# A nanobody against a DUF4440 domain-containing protein

The nanobody covered a surface made mostly of strands and loops, with part of a helix alongside, on a DUF4440 domain-containing protein from Bacteroidota. Methionine, leucine and phenylalanine side chains shared this surface with acidic and other polar ones.

Target sequence: MSSIILNEQKILDIENQLREAMQKSDVGILDQLLHDDLLFVLSDGEVITKEMDLETHRSGNLVLEEITSSIDSVKQIGENVVVTLSSKIKGKMLEQNFEGNFRYLRVWKMFDGQLKVIAGSCVAI

Starting nanobody: QVQLVESGGGLVQPGGSLRLSCAASGFKITSAVLGWYRQAPGKQRELVARFNSYLPLQYADSVKGRFTISGDNAKNTVYLQMNSLKPEDTAVYYCNAIGHEKKEKGKPTEYWGQGTQVTVSS

Every structure and every verdict on binding here came from computation, with no experiment behind it. Residues are numbered sequentially along each chain, without an antibody numbering scheme. Each trial was made on the best design so far and compared with it.

## The CDR1 and CDR2 contacts

Trial 1 combined S31K+V33I+Y54L. In CDR1, Ser31 had only grazed target Leu94, while Val33 rested against target Met93, Leu94 and Gln96. In CDR2, Tyr54 lay on target Leu42, Ile48 and Met93. Predicted binding was far weaker, and the variant could not be placed reliably on the target. With the substitutions made together, this trial could not assign the blame.

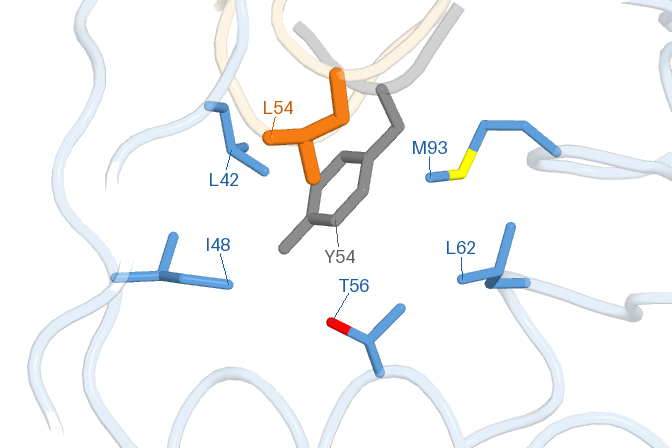
Y54L overlaid on the earlier design's pose, with the old side chain in gray, the new one in orange, and target Leu42, Ile48, Thr56, Leu62 and Met93 in blue. Throughout, dashed lines are the polar contacts of just the one model drawn; a bond that most other predictions lack is treated as absent in the text.

Trial 2 made V33I alone, adding one carbon to the valine that met target Met93, Leu94 and Gln96. The predicted effect was strongly negative, and no dependable complex emerged. The valine may already have filled the available space, leaving no room for even this conservative extension.

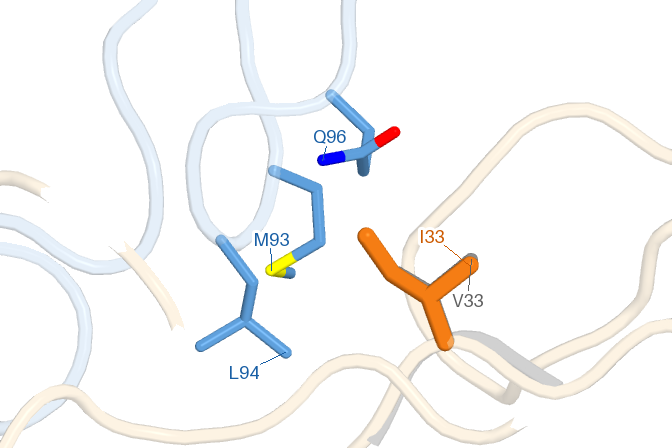
V33I overlaid on the earlier design's pose, beside target Met93, Leu94 and Gln96.

In trial 3, N52M replaced the CDR2 asparagine that leaned on target Met93. The substitution was expected to reduce affinity sharply, and the binding arrangement became uncertain. A hydrophobic neighbor does not guarantee room for a longer hydrophobic chain, and the small amide may also have helped shape the loop.

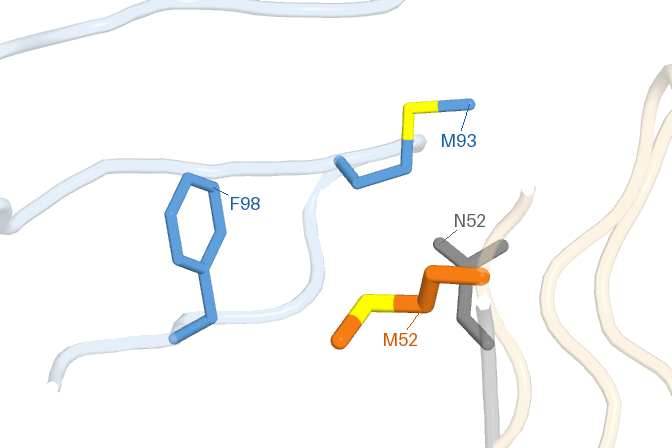
N52M with target Met93 and Phe98.

Next door, binder Ser53 formed a hydrogen bond with target Asp44 and touched target Glu46. Trial 4 introduced S53D there. Predicted binding was much weaker, with no trustworthy placement of the nanobody. A carboxylate beside these acids would probably be repelled, and it could not donate a hydrogen bond as the hydroxyl could.

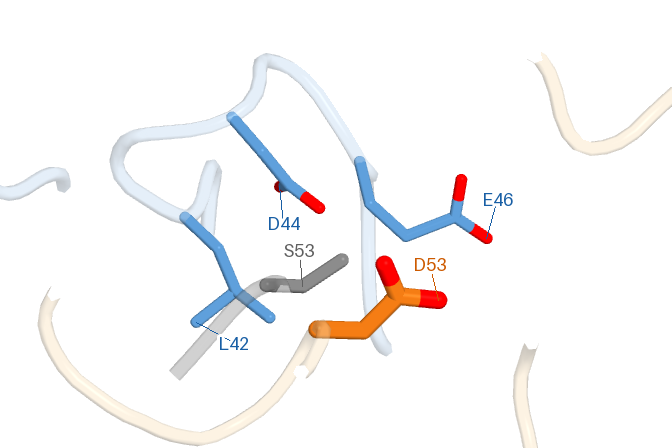
S53D with target Leu42, Asp44 and Glu46.

Trial 5, N52F, put an aromatic ring where the binder's asparagine met target Met93. The predicted effect was heavily negative, and the complex was too uncertain for its contacts to be read. As with methionine, either the added bulk or the loss of the amide could have been responsible.

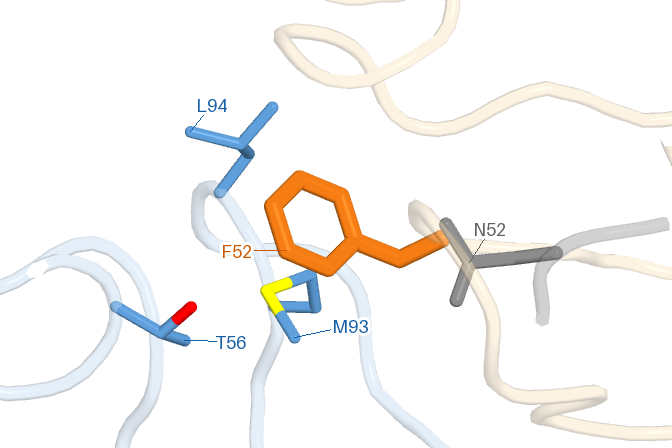
N52F with target Thr56, Met93 and Leu94.

## CDR3 and the target's Leu94–Glu95 loop

Pro108 in CDR3 sat against target Leu94 and Glu95, and trial 6 changed it with P108V. This was expected to reduce affinity greatly, and no reliable binding mode was found. Valine is close to proline in size, so the loss of proline's restraint on the backbone was a plausible cause.

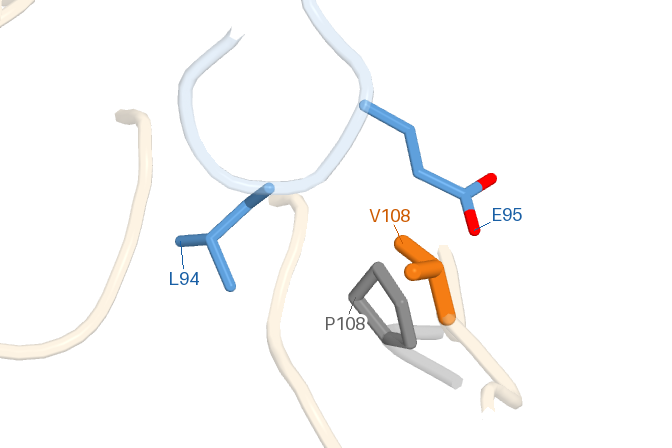
P108V overlaid on the earlier design's pose, beside target Leu94 and Glu95.

Trial 7, P108I, offered the same target residues a larger branched side chain in place of the proline. Predicted binding was far weaker, again without a settled arrangement. In this version of the nanobody, extra hydrophobic surface apparently did not make up for the ring.

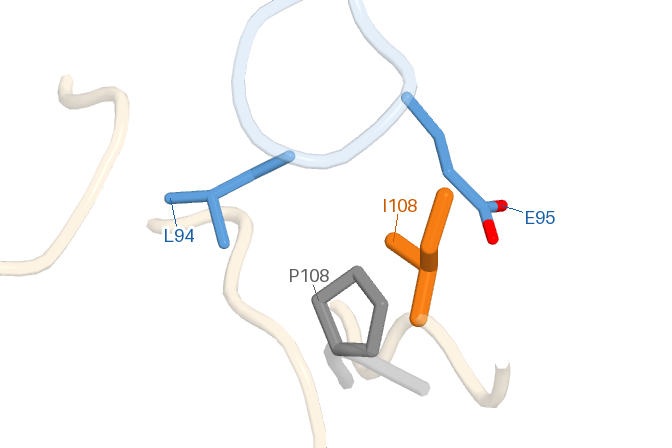
P108I overlaid on the earlier design's pose, beside target Leu94 and Glu95.

## The acidic patch at target Asp44 and Glu46

Trial 8 made T30R in CDR1 of the still unchanged starting design, where the threonine only brushed target Glu46. The predicted effect was positive. Binder Arg30 formed a salt bridge with target Glu46 and lay against target Met52. Its length probably brought a complementary charge to an acid that threonine could scarcely reach. T30R was carried forward.

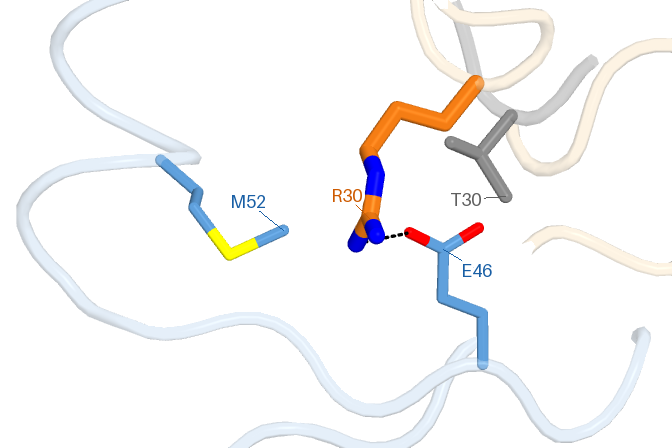
T30R with target Glu46 and Met52.

In trial 9, S53Y replaced the serine that hydrogen-bonded to target Asp44 and touched target Glu46. The change was expected to reduce affinity severely, and it left the nanobody without a credible placement. Tyrosine retains a hydroxyl but holds it at the end of a large ring, probably too far out for a site that suited serine.

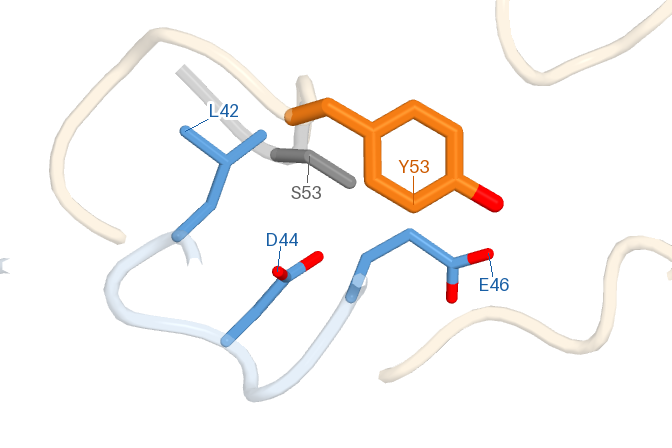
S53Y with target Leu42, Asp44 and Glu46.

## Around the target's Met93–Phe98 segment

Trial 10 introduced P108R, putting a positive charge where the proline met target Leu94 and Glu95. Predicted binding was much weaker. No convincing complex formed, so there was no support for a salt bridge to the glutamate. A nearby opposite charge was apparently insufficient, perhaps because the loop's shape changed without proline.

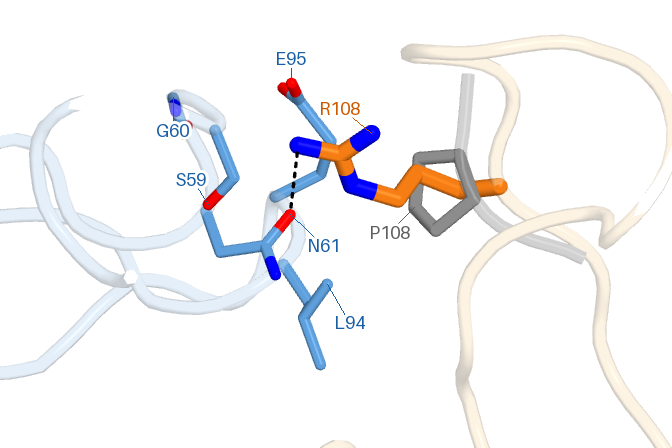
P108R with target Ser59, Gly60, Asn61, Leu94 and Glu95.

Leu55 in CDR2 nestled against target Met93 and Phe98, and trial 11 exchanged it for its isomer with L55I. The substitution was expected to enhance affinity. Binder Ile55 had the same partners, so the contacts alone did not explain the gain, although branching nearer the backbone may have improved the fit. The best design so far now carried T30R+L55I.

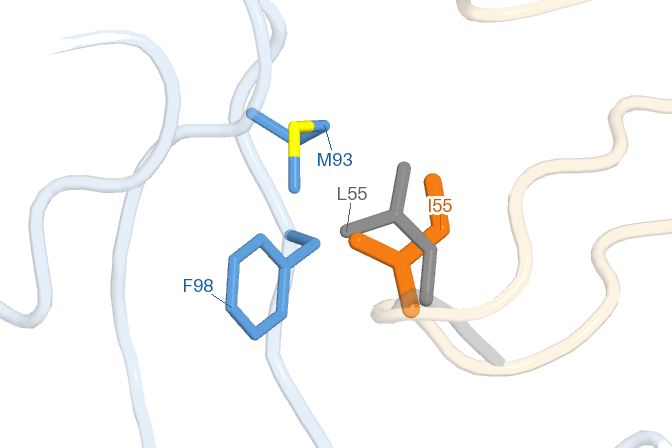
L55I with target Met93 and Phe98.

Trial 12 combined S53T+Y54R+P108A. Binder Ser53 had engaged target Asp44 and Glu46, and binder Pro108 had met target Leu94 and Glu95. By this stage, binder Tyr54 touched target Leu42, Ile48, Thr56, Leu62 and Met93, with a hydrogen bond to the threonine. The predicted effect was strongly negative, and the complex could not be modelled with confidence. Putting a charge into the tyrosine's largely hydrophobic surroundings was one likely cost, but none of the substitutions was tested alone.

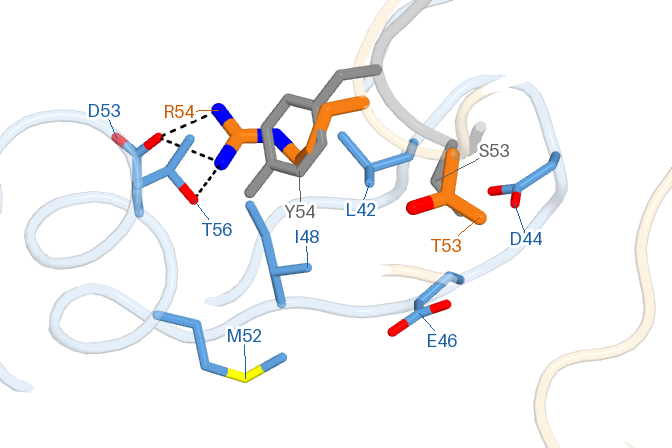
Y54R and S53T with target Leu42, Asp44, Glu46, Ile48, Met52, Asp53 and Thr56.

Trial 13 applied N52F to the design carrying T30R+L55I, in which the asparagine still rested on target Met93. Predicted binding was far weaker and the placement was unreliable. The gains elsewhere had evidently not made this position receptive to a ring.

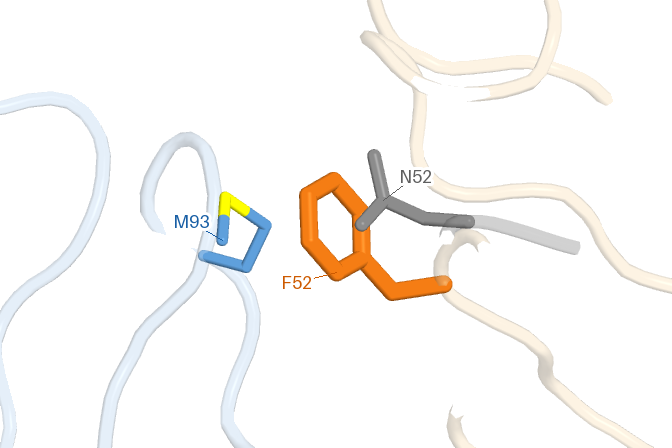
N52F with target Met93.

With P108M, trial 14 set a flexible hydrophobic chain where the proline touched target Leu94 and Glu95. It was expected to reduce affinity by a wide margin. Binder Met108 nevertheless kept those partners, and binder Pro56 gained a contact with target Phe98. The contacts did not account for the loss, though a looser CDR3 might have contributed.

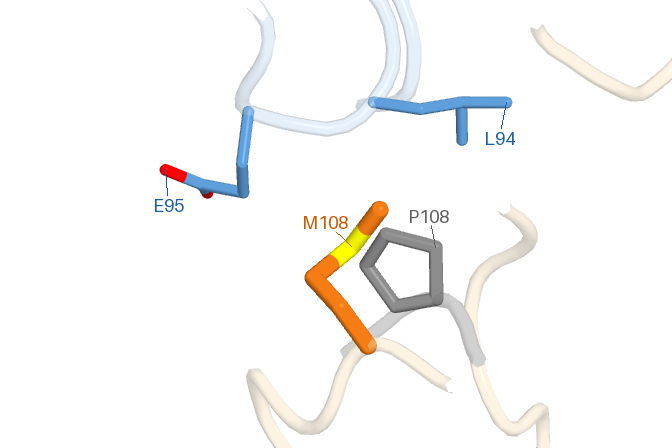
P108M with target Leu94 and Glu95.

Trial 15 made A32I in CDR1, where the alanine had only glancing contact with target Leu94. The predicted effect was negative. The isoleucine also just skimmed that leucine, while binder Pro56 again picked up target Phe98. The added bulk seemed to offer no useful packing of its own, but why it hurt was unclear.

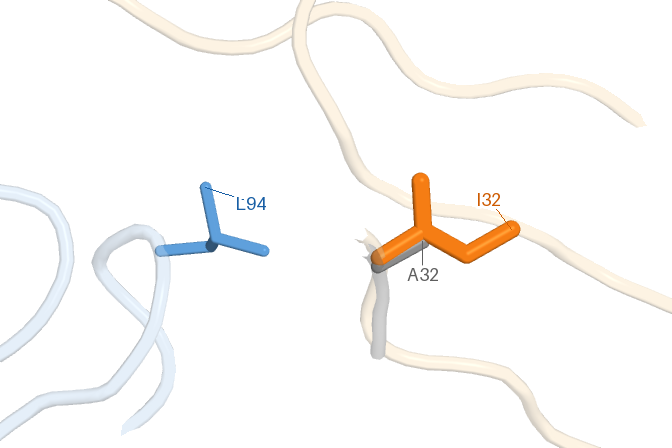
A32I with target Leu94.

## CDR2 and CDR3 against the target's loops

Trial 16 combined F51K+K105L+P108I. In CDR2, Phe51 had lain against target Asp44. In CDR3, Lys105 had touched target Ser59, and Pro108 target Leu94 and Glu95. Predicted binding was stronger, and all three substitutions were carried forward.

Binder Lys51 formed a salt bridge with target Asp44, binder Leu105 had no persistent contact with the target, and binder Ile108 kept the proline's partners. Nearby, binder Ser53 gained contact with target Leu42. Binder Tyr54 lost contact with target Ile48 and moved its hydrogen bond from target Thr56 to target Asp53.

Pairing an acid with lysine in place of a phenyl ring was an attractive explanation, but no variant isolated it. P108I alone had been strongly unfavorable in trial 7, so either its cost was outweighed here or the other changes, perhaps K105L in the same loop, helped accommodate it.

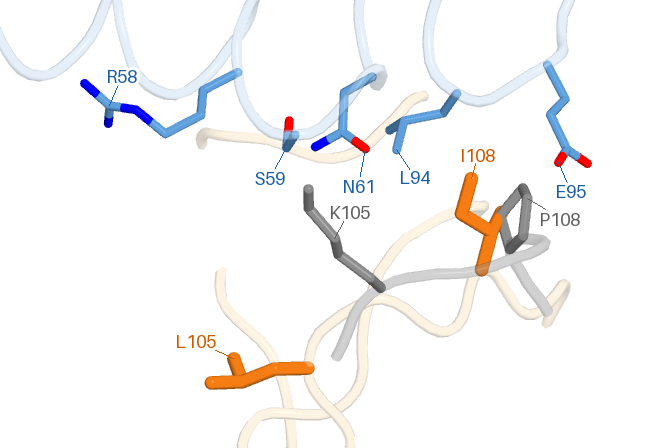
P108I and K105L with target Arg58, Ser59, Asn61, Leu94 and Glu95.

Trial 17 made N52F beside the new lysine, replacing the asparagine that still touched target Met93. The predicted effect was strongly negative. Binder Phe52 lay against target Met93 and Phe98, and the binder's Tyr54, Ile55 and Leu57 gained contacts with target Ile48, Leu62 and Asp44, respectively. However, binder Ser53 lost its hydrogen bond to target Asp44 and its packing against target Leu42 and Glu46. The ring probably rearranged CDR2, creating new contacts at the expense of more valuable ones.

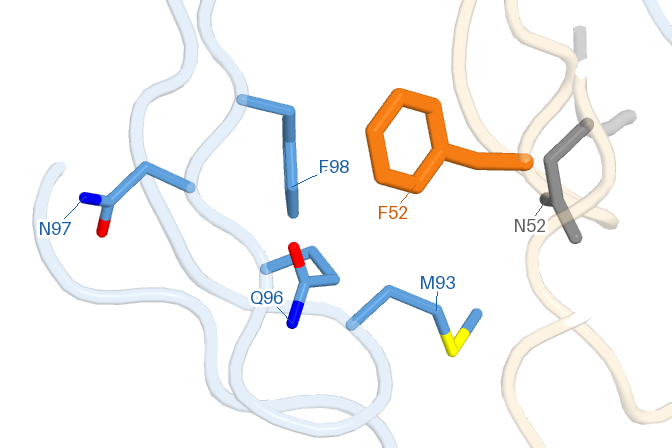
N52F with target Met93, Gln96, Asn97 and Phe98.

## The interface as a whole

The best design overall came from trial 16 and carried T30R+F51K+L55I+K105L+P108I. Its predicted binding was far stronger than that of the starting nanobody, and its interface was modelled with confidence.

Final nanobody: QVQLVESGGGLVQPGGSLRLSCAASGFKIRSAVLGWYRQAPGKQRELVARKNSYIPLQYADSVKGRFTISGDNAKNTVYLQMNSLKPEDTAVYYCNAIGHEKKELGKITEYWGQGTQVTVSS

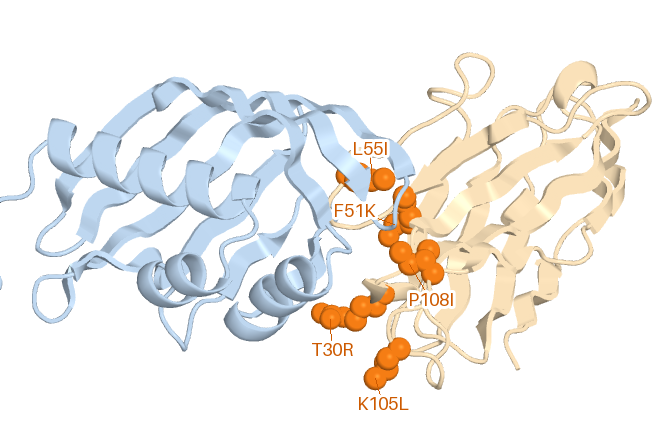
The whole final complex, with the target in pale blue, the binder in pale orange, and the side chains that differ from the start as orange spheres.

At the target's acidic patch, the predictions favored long, positively charged side chains: binder Arg30 for target Glu46 and, with less direct support, binder Lys51 for target Asp44. Short, neutral hydrogen-bonding groups completed that region, with binder Ser53 meeting the aspartate and framework Asn73 the glutamate.

Around target Met93, they favored closely fitted shapes, namely the binder's compact Val33, small polar Asn52, aromatic Tyr54 and branched Ile55. Binder Pro56 extended the packing to target Phe102, and binder Arg50 hydrogen-bonded to the backbone of target Asn97. In CDR3, Ile98 met target Gln96, and His100 engaged target Asn61 and Leu94. These last four positions, like Asn73, were never varied, so their preferences remained open. Target Leu94 and Glu95 were best served by proline at binder position 108, or by isoleucine together with the other retained substitutions.

The predictions argued against extra bulk at binder positions 32, 33 and 52, an acid or a large ring at position 53, and replacing Pro108 on its own. They favored complementing the target's acids while preserving the close fit of CDR1 and CDR2.